# Mutations at an antibody interface with a Kushneria DUF2158 protein

The site on this DUF2158 domain-containing protein from Kushneria posed a mixed chemical problem. Its strands and loops placed hydrophobic side chains among charged ones, many of them acidic, so a binder had to cover nonpolar surface without burying charges unpartnered. All structures and effects on binding described here were computed by a predictive model, and none was measured.

Target sequence, possibly a single domain of the protein: MDEQIAEGYMVKLKSGGPIMVVESVEQRDVSCVWFDKDQNLQHARFKLGTLVVQDAGASQHGPINL

Starting antibody Fv: VH: QVQLVQSGAEVKKPGSSVKVSCKASGGTLNTLLSSWVRQAPGQGLEWMGGIYPVLGAANYAQKFQGRVTITADESTSTAYMELSSLRSEDTAVYYCARWLPSRGGVRKEYWGRGTLVTVSS VL: DIQMTQSPSTLSASVGDRVTITCRASEGIRSLLAWYQQKPGKAPKLLIYKASNLQSGVPSRFSGSRSGTEFTLTISSLQPDDFATYYCQQRHSIRYTFGGGTKVEIK

The two are predicted to dock like this:
Amino acid sequence: MDEQIAEGYMVKLKSGGPIMVVESVEQRDVSCVWFDKDQNLQHARFKLGTLVVQDAGASQHGPINL
Amino acid sequence: QVQLVQSGAEVKKPGSSVKVSCKASGGTLNTLLSSWVRQAPGQGLEWMGGIYPVLGAANYAQKFQGRVTITADESTSTAYMELSSLRSEDTAVYYCARWLPSRGGVRKEYWGRGTLVTVSS
Amino acid sequence: DIQMTQSPSTLSASVGDRVTITCRASEGIRSLLAWYQQKPGKAPKLLIYKASNLQSGVPSRFSGSRSGTEFTLTISSLQPDDFATYYCQQRHSIRYTFGGGTKVEIK
């Protein structure tokens, strides 16, 4: 079973590298954003099978029911 | 309900700067991207930029690179957009929006009501 | 930045008409396109995301489709509440861009 990856998750490449935030998922293509060491925002797409989840991210919150 | 509350309308002179705020009120939001979109009178929507709160990293449309700064204060649940070197063409309604991570095909977005910024001599 | 060419800029239609609005991307954007509805004095409202997925609470008369770099919003039977301006937005590049808008007016 492939690992579930969703928007807002923190991931990195199985080969190593920076921690990234998942911006979107389309089928098996995962768009990721991250800060490189020079503080520049980077964006790339990776195949789902090349990624490992580091943190599932915060839950999606709608309006709080009080 | 959670609402995005924006700062009030402003009248500015050319060459000055404006800083618009956008506060989440009535709860907390797990924000993926906090965006700013403007609309000049009678014109279409224009995405200016956004900030990824988890990274503290902002991204800007090419047109605004160098003139816009977008920041977030997580302790007050507030995002800010500052536009410098104002021109009359910057007269517009400025919207904030917050895009939450989608789950199970459910996407949630919140929009402020807009802030009118008028730039005139 | 990716250009989104939206057409027509204005259309006149009657209640009950089938309405189609198109956007064409200047390069491949996969299916990463959203449709928004905006009424005067109001913030935009998301209708469709990822080209064809209907947002919760949006009537089923709205649908979206993709053919290559061309995207279509269809309203199968126009209702009085649907007179508004519609915008597409690509979300493939993190420098998002909107189309120019289509104003749908009562005939």

Residues were numbered sequentially along each chain, with antibody residues marked heavy or light. Each variant was made from, and compared with, the parent sequence, meaning the best design up to that point.

## Variant 1: heavy A57→F

Heavy A57, in CDR-H2, rested against target F35. Its mutation to phenylalanine was predicted to diminish binding sharply. The model found no reliable arrangement of the complex, possibly because a space suited to a methyl group could not accept a ring.

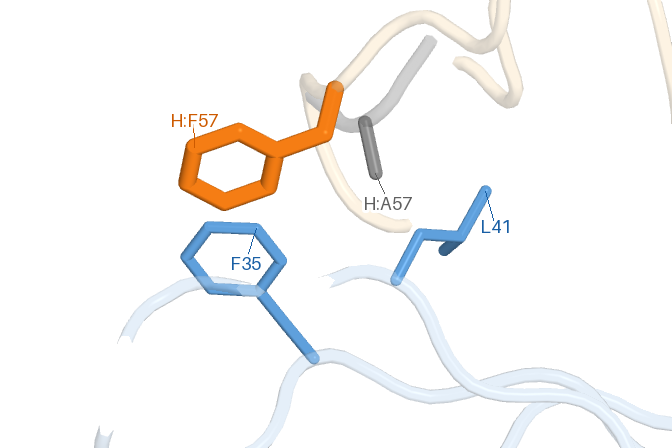
Heavy A57→F beside target F35 and L41, with the old side chain in gray, the new one in orange and target residues in blue. Dashes in these pictures mark polar contacts in a single prediction; the text goes by what most predictions agree on, which may be fewer bonds.

## Variant 2: heavy N59→R

Further along CDR-H2, heavy N59 lay against target L41. Arginine here was predicted to be strongly deleterious, and the binding mode became uncertain. A long, charged side chain was probably a poor neighbour for the leucine.

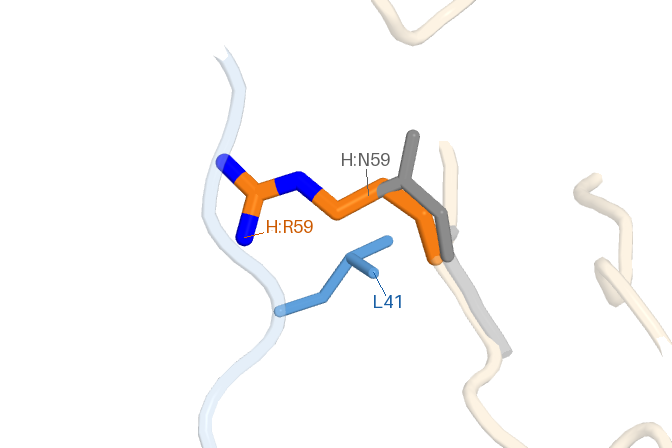
Heavy N59→R near target L41, superimposed on the parent pose.

## Variant 3: light R30→Y

Light R30, in CDR-L1, formed a salt bridge with target D29 but also touched the similarly charged target R45. The tyrosine variant was inferior by the score. The ring kept the contact with R45 and lost D29, while hydrogen bonds disappeared between heavy N30 and target A58, light S31 and target E26, and light H92 and target R45. Relief from charge repulsion apparently did not repay these losses.

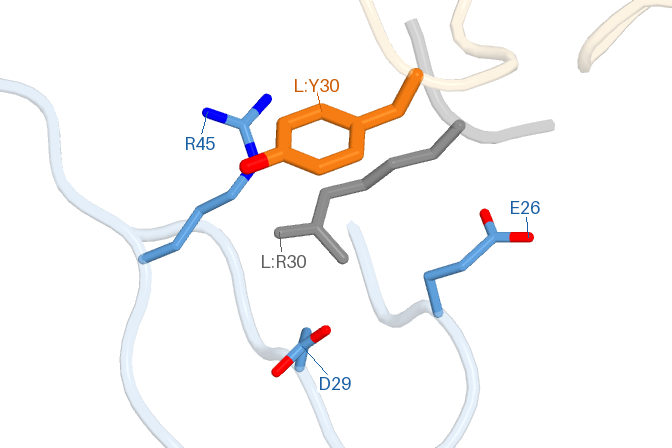
Light R30→Y with target E26, D29 and R45.

## Variant 4: heavy Y52→N

The ring of heavy Y52, in CDR-H2, spanned target E23, V33 and L41. Predicted binding fell steeply with asparagine, and no dependable pose emerged. The small amide probably could not cover the two hydrophobic residues.

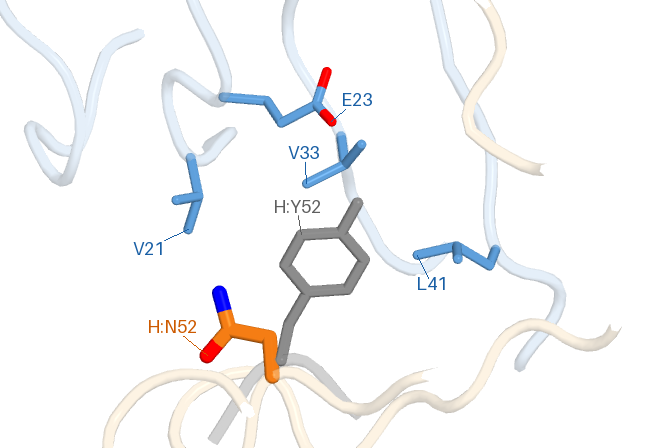
Heavy Y52→N near target V21, E23, V33 and L41, superimposed on the parent pose.

## Variant 5: heavy L32→F

Heavy L32, in CDR-H1, contacted only target E23. Phenylalanine was predicted to boost binding, and this variant became the parent sequence. The ring lay against target E7, G8 and V21 instead. In CDR-H3, the backbone hydrogen bond from heavy S102 to target E7 became one between both backbones, while heavy P101 lost contact with E7 and heavy R103 with target A6. The flat ring plausibly suited the surface left open by the glycine and the neighbouring valine.

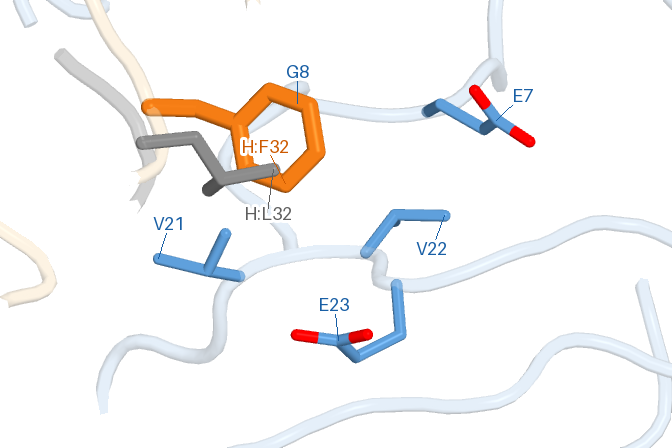
Heavy L32→F with target E7, G8, V21, V22 and E23.

## Variant 6: heavy R107→L

Heavy R107, in CDR-H3, formed a salt bridge with target E7. The leucine variant was far inferior by the score and could not be placed on the target with confidence. Leucine offered the carboxylate neither charge nor hydrogen bonds, which likely explained the loss.

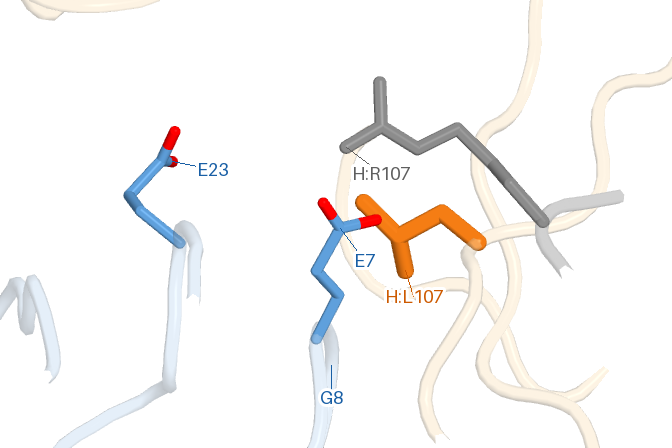
Heavy R107→L near target E7, G8 and E23, superimposed on the parent pose.

## Variant 7: light Y96→R

Light Y96, in CDR-L3, was hydrogen-bonded to target E23. Arginine was predicted to diminish binding. It did form a salt bridge with E23, so the contacts alone did not explain the result. The cost of stripping water from a flexible, charged group may have outweighed the new pairing.

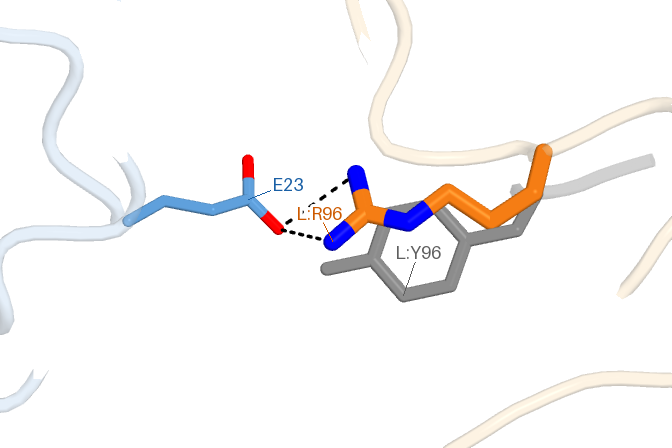
Light Y96→R with target E23.

## Variant 8: heavy N59→R, heavy G104→N and light L32→F

Heavy N59 touched target L41, heavy G104 in CDR-H3 had no consistent partner, and light L32 in CDR-L1 lay against target E26. Together, the three mutations were predicted to be strongly deleterious, leaving the pose unresolved. Heavy N59→R had behaved similarly alone and may have been sufficient, so the other two could not be judged.

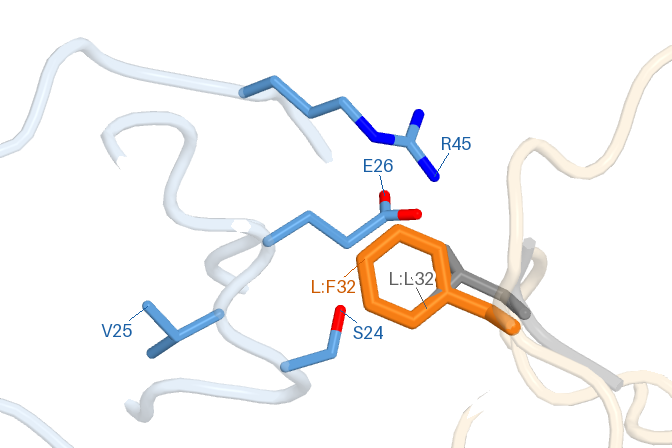
Light L32→F near target S24, V25, E26 and R45, superimposed on the parent pose.

## Variant 9: heavy P101→V

Heavy P101, in CDR-H3, sat against target G8. Valine was predicted to be beneficial and was carried forward into the parent sequence. It reached target Y9 as well as G8, while heavy S102 exchanged its side-chain hydrogen bond to target E7 for a packing contact. The added nonpolar contact with the tyrosine may have accounted for the gain.

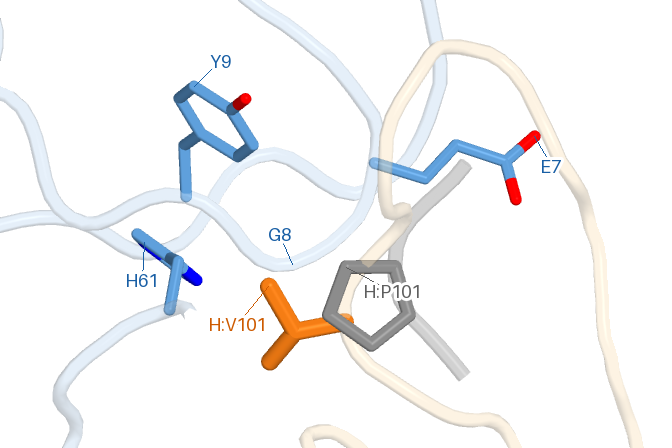
Heavy P101→V with target E7, G8, Y9 and H61.

## Variant 10: heavy L33→E

Heavy L33, in CDR-H1, only grazed target E23. With glutamate, predicted binding dropped markedly and the model settled on no clear complex. Placing one carboxylate near another was probably repulsive, even from a position with little direct contact.

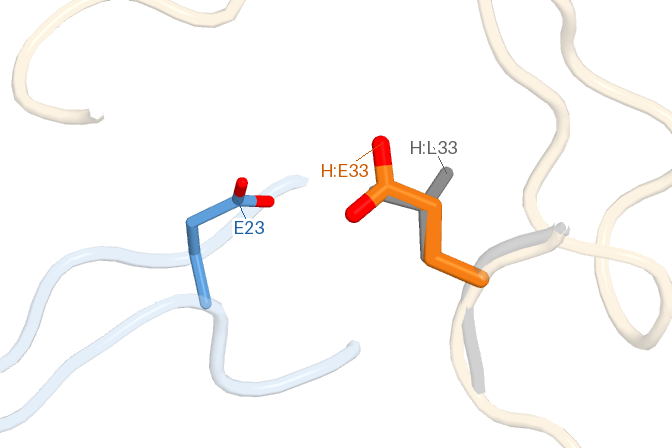
Heavy L33→E near target E23, superimposed on the parent pose.

## Variant 11: heavy L29→R

Heavy L29, also in CDR-H1, made marginal contact with target N65 and L66. By the score, the arginine variant was much inferior. The new side chain found no steady partner, and the antibody shifted. Heavy F32 moved from target E7 to E23, heavy S102 lost its backbone bond and packing with E7, and light K50 formed a salt bridge with E7. The leucine may have supported the shape of its loop, although the contacts did not establish this.

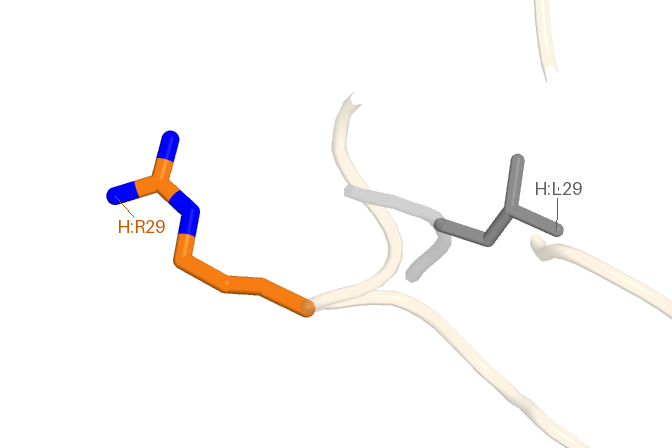
Heavy L29→R, with the old binder superimposed on the new pose and no target residue near enough to be drawn.

## Variant 12: heavy R107→L

This mutation was repeated in the parent sequence now carrying heavy V101, where heavy R107 still paired with target E7. It was again predicted to diminish binding greatly, with no trustworthy pose. The agreement across two backgrounds supported a need for the salt bridge.

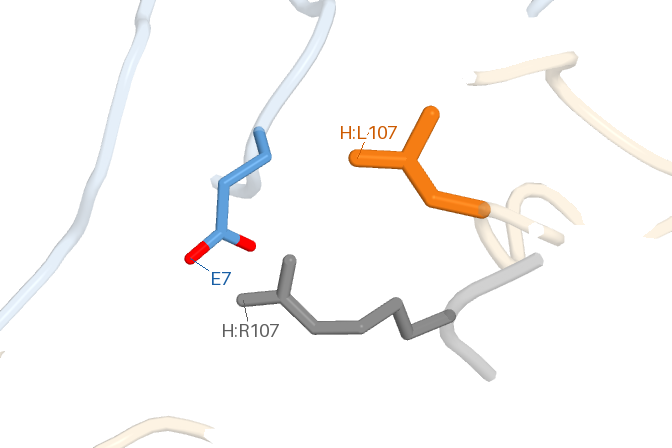
Heavy R107→L with target E7.

## Variant 13: heavy Y52→T

In this parent sequence, heavy Y52 donated a hydrogen bond to target E23 besides contacting E23, V33 and L41. Threonine was predicted to be highly deleterious, and the docking became uncertain. It retained a hydroxyl but presumably lacked the reach and surface of the ring.

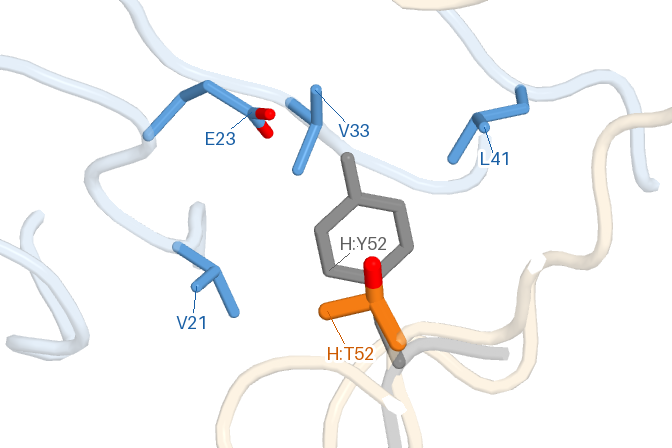
Heavy Y52→T near target V21, E23, V33 and L41, superimposed on the parent pose.

## Variant 14: heavy G27→V, heavy F32→L and light I94→K

Heavy G27 in CDR-H1 had no regular target contact, heavy F32 covered target E7, G8 and V21, and light I94 in CDR-L3 touched target L41 and H43. The combination was far inferior by the score and yielded no credible pose. It undid the earlier aromatic substitution, put a charge beside L41 and replaced a flexible glycine. Any of these could have contributed.

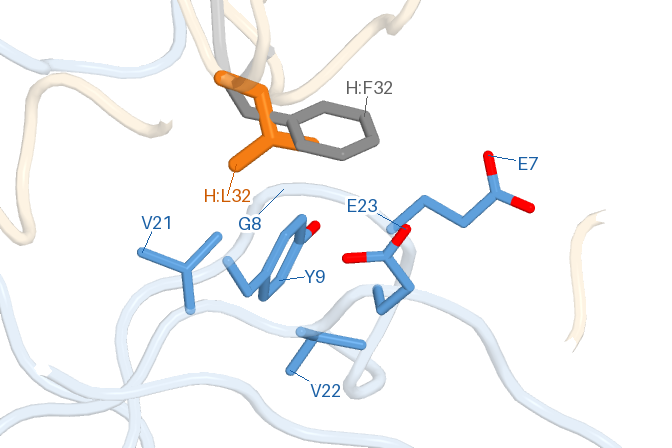
Heavy F32→L near target E7, G8, Y9, V21, V22 and E23, superimposed on the parent pose.

## Variant 15: heavy Y52→L, heavy L100→Y and light L32→R

Heavy Y52 bridged target E23, V33 and L41, heavy L100 in CDR-H3 brushed target E7, and light L32 contacted target E26. Mutating all three was predicted to diminish binding severely, and no binding mode was well supported. Loss of heavy Y52 was a plausible cause given its earlier substitutions, but the effects were not separable.

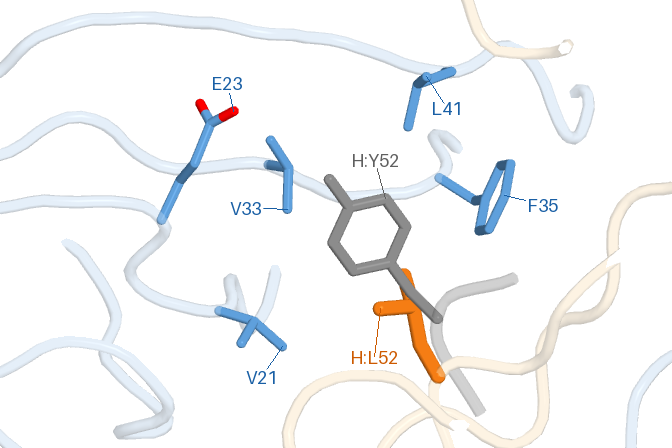
Heavy Y52→L with target V21, E23, V33, F35 and L41.

## Variant 16: heavy L33→R, heavy W99→R and heavy V101→P

Heavy L33 and the CDR-H3 residue heavy W99 each made only slight contact with target E23, while heavy V101 lay against target G8 and Y9. This set was predicted to boost binding and became the parent sequence. Heavy R99 formed salt bridges with both target E7 and E23, heavy R33 still only skimmed E23, and the restored proline kept G8 but not Y9.

The pose also shifted. New packing arose between heavy A57 and target L41, heavy R107 and target E7, and light Y96 and target E23. Heavy Y52 and S102 stopped packing against target E23 and E7, respectively, and light H92 lost its backbone hydrogen bond to target R45. Better compensation of the two glutamates was a reasonable explanation, although no mutation in the set was isolated.

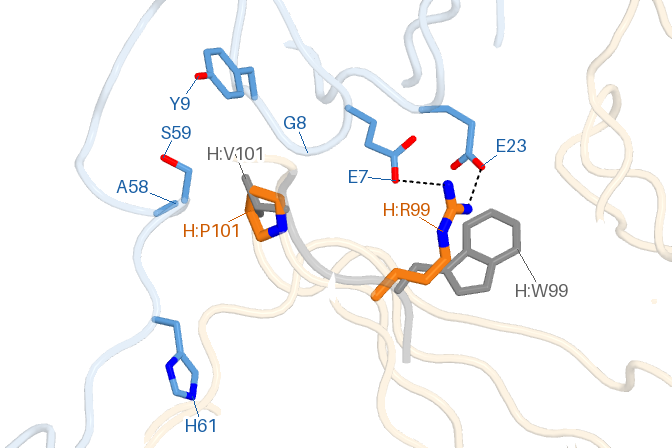
Heavy V101→P and W99→R with target E7, G8, Y9, E23, A58, S59 and H61.

## The resulting design

Variant 16 was the best design overall, far superior to the start by the score, and its interface was predicted with confidence. It differed from the start by heavy L32→F, L33→R and W99→R.

Final sequence: VH: QVQLVQSGAEVKKPGSSVKVSCKASGGTLNTFRSSWVRQAPGQGLEWMGGIYPVLGAANYAQKFQGRVTITADESTSTAYMELSSLRSEDTAVYYCARRLPSRGGVRKEYWGRGTLVTVSS VL: DIQMTQSPSTLSASVGDRVTITCRASEGIRSLLAWYQQKPGKAPKLLIYKASNLQSGVPSRFSGSRSGTEFTLTISSLQPDDFATYYCQQRHSIRYTFGGGTKVEIK

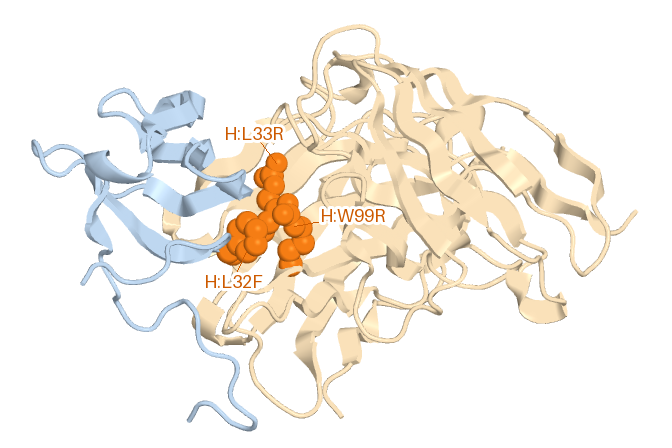
The final complex, with the target in pale blue, the binder in pale orange and side chains that differ from the start as orange spheres.

## What the predictions favored for this target

The predictions favored well-placed positive charge against the target's acidic residues. Heavy R107 paired with target E7, heavy R99 with E7 and E23, and light R30 with E26 and D29. Support was most direct for heavy R107 and light R30, which were mutated singly. Target E23 also took neutral hydrogen bonds from heavy Y52 and light Y96, and tyrosine was preferred to arginine at the latter despite the available salt bridge.

On the nonpolar surface, the model favored aromatic rings at heavy 52, over target V33 and L41, and at heavy 32, over target G8 and V21. Heavy V54, heavy L55 and light I94 supplied further aliphatic contacts but were not tested singly. Compact residues suited heavy 57 and 59 beside target F35 and L41, and either valine or proline fitted heavy 101 against target G8.

The changes to avoid, according to the predictions, were shrinking heavy Y52, putting a ring at heavy 57, removing the charge at heavy 107 or light 30, and adding an acid near target E23. Positive charge was not useful everywhere, as arginine was strongly disfavored at heavy 29 and 59, where it replaced residues that had no acidic partner.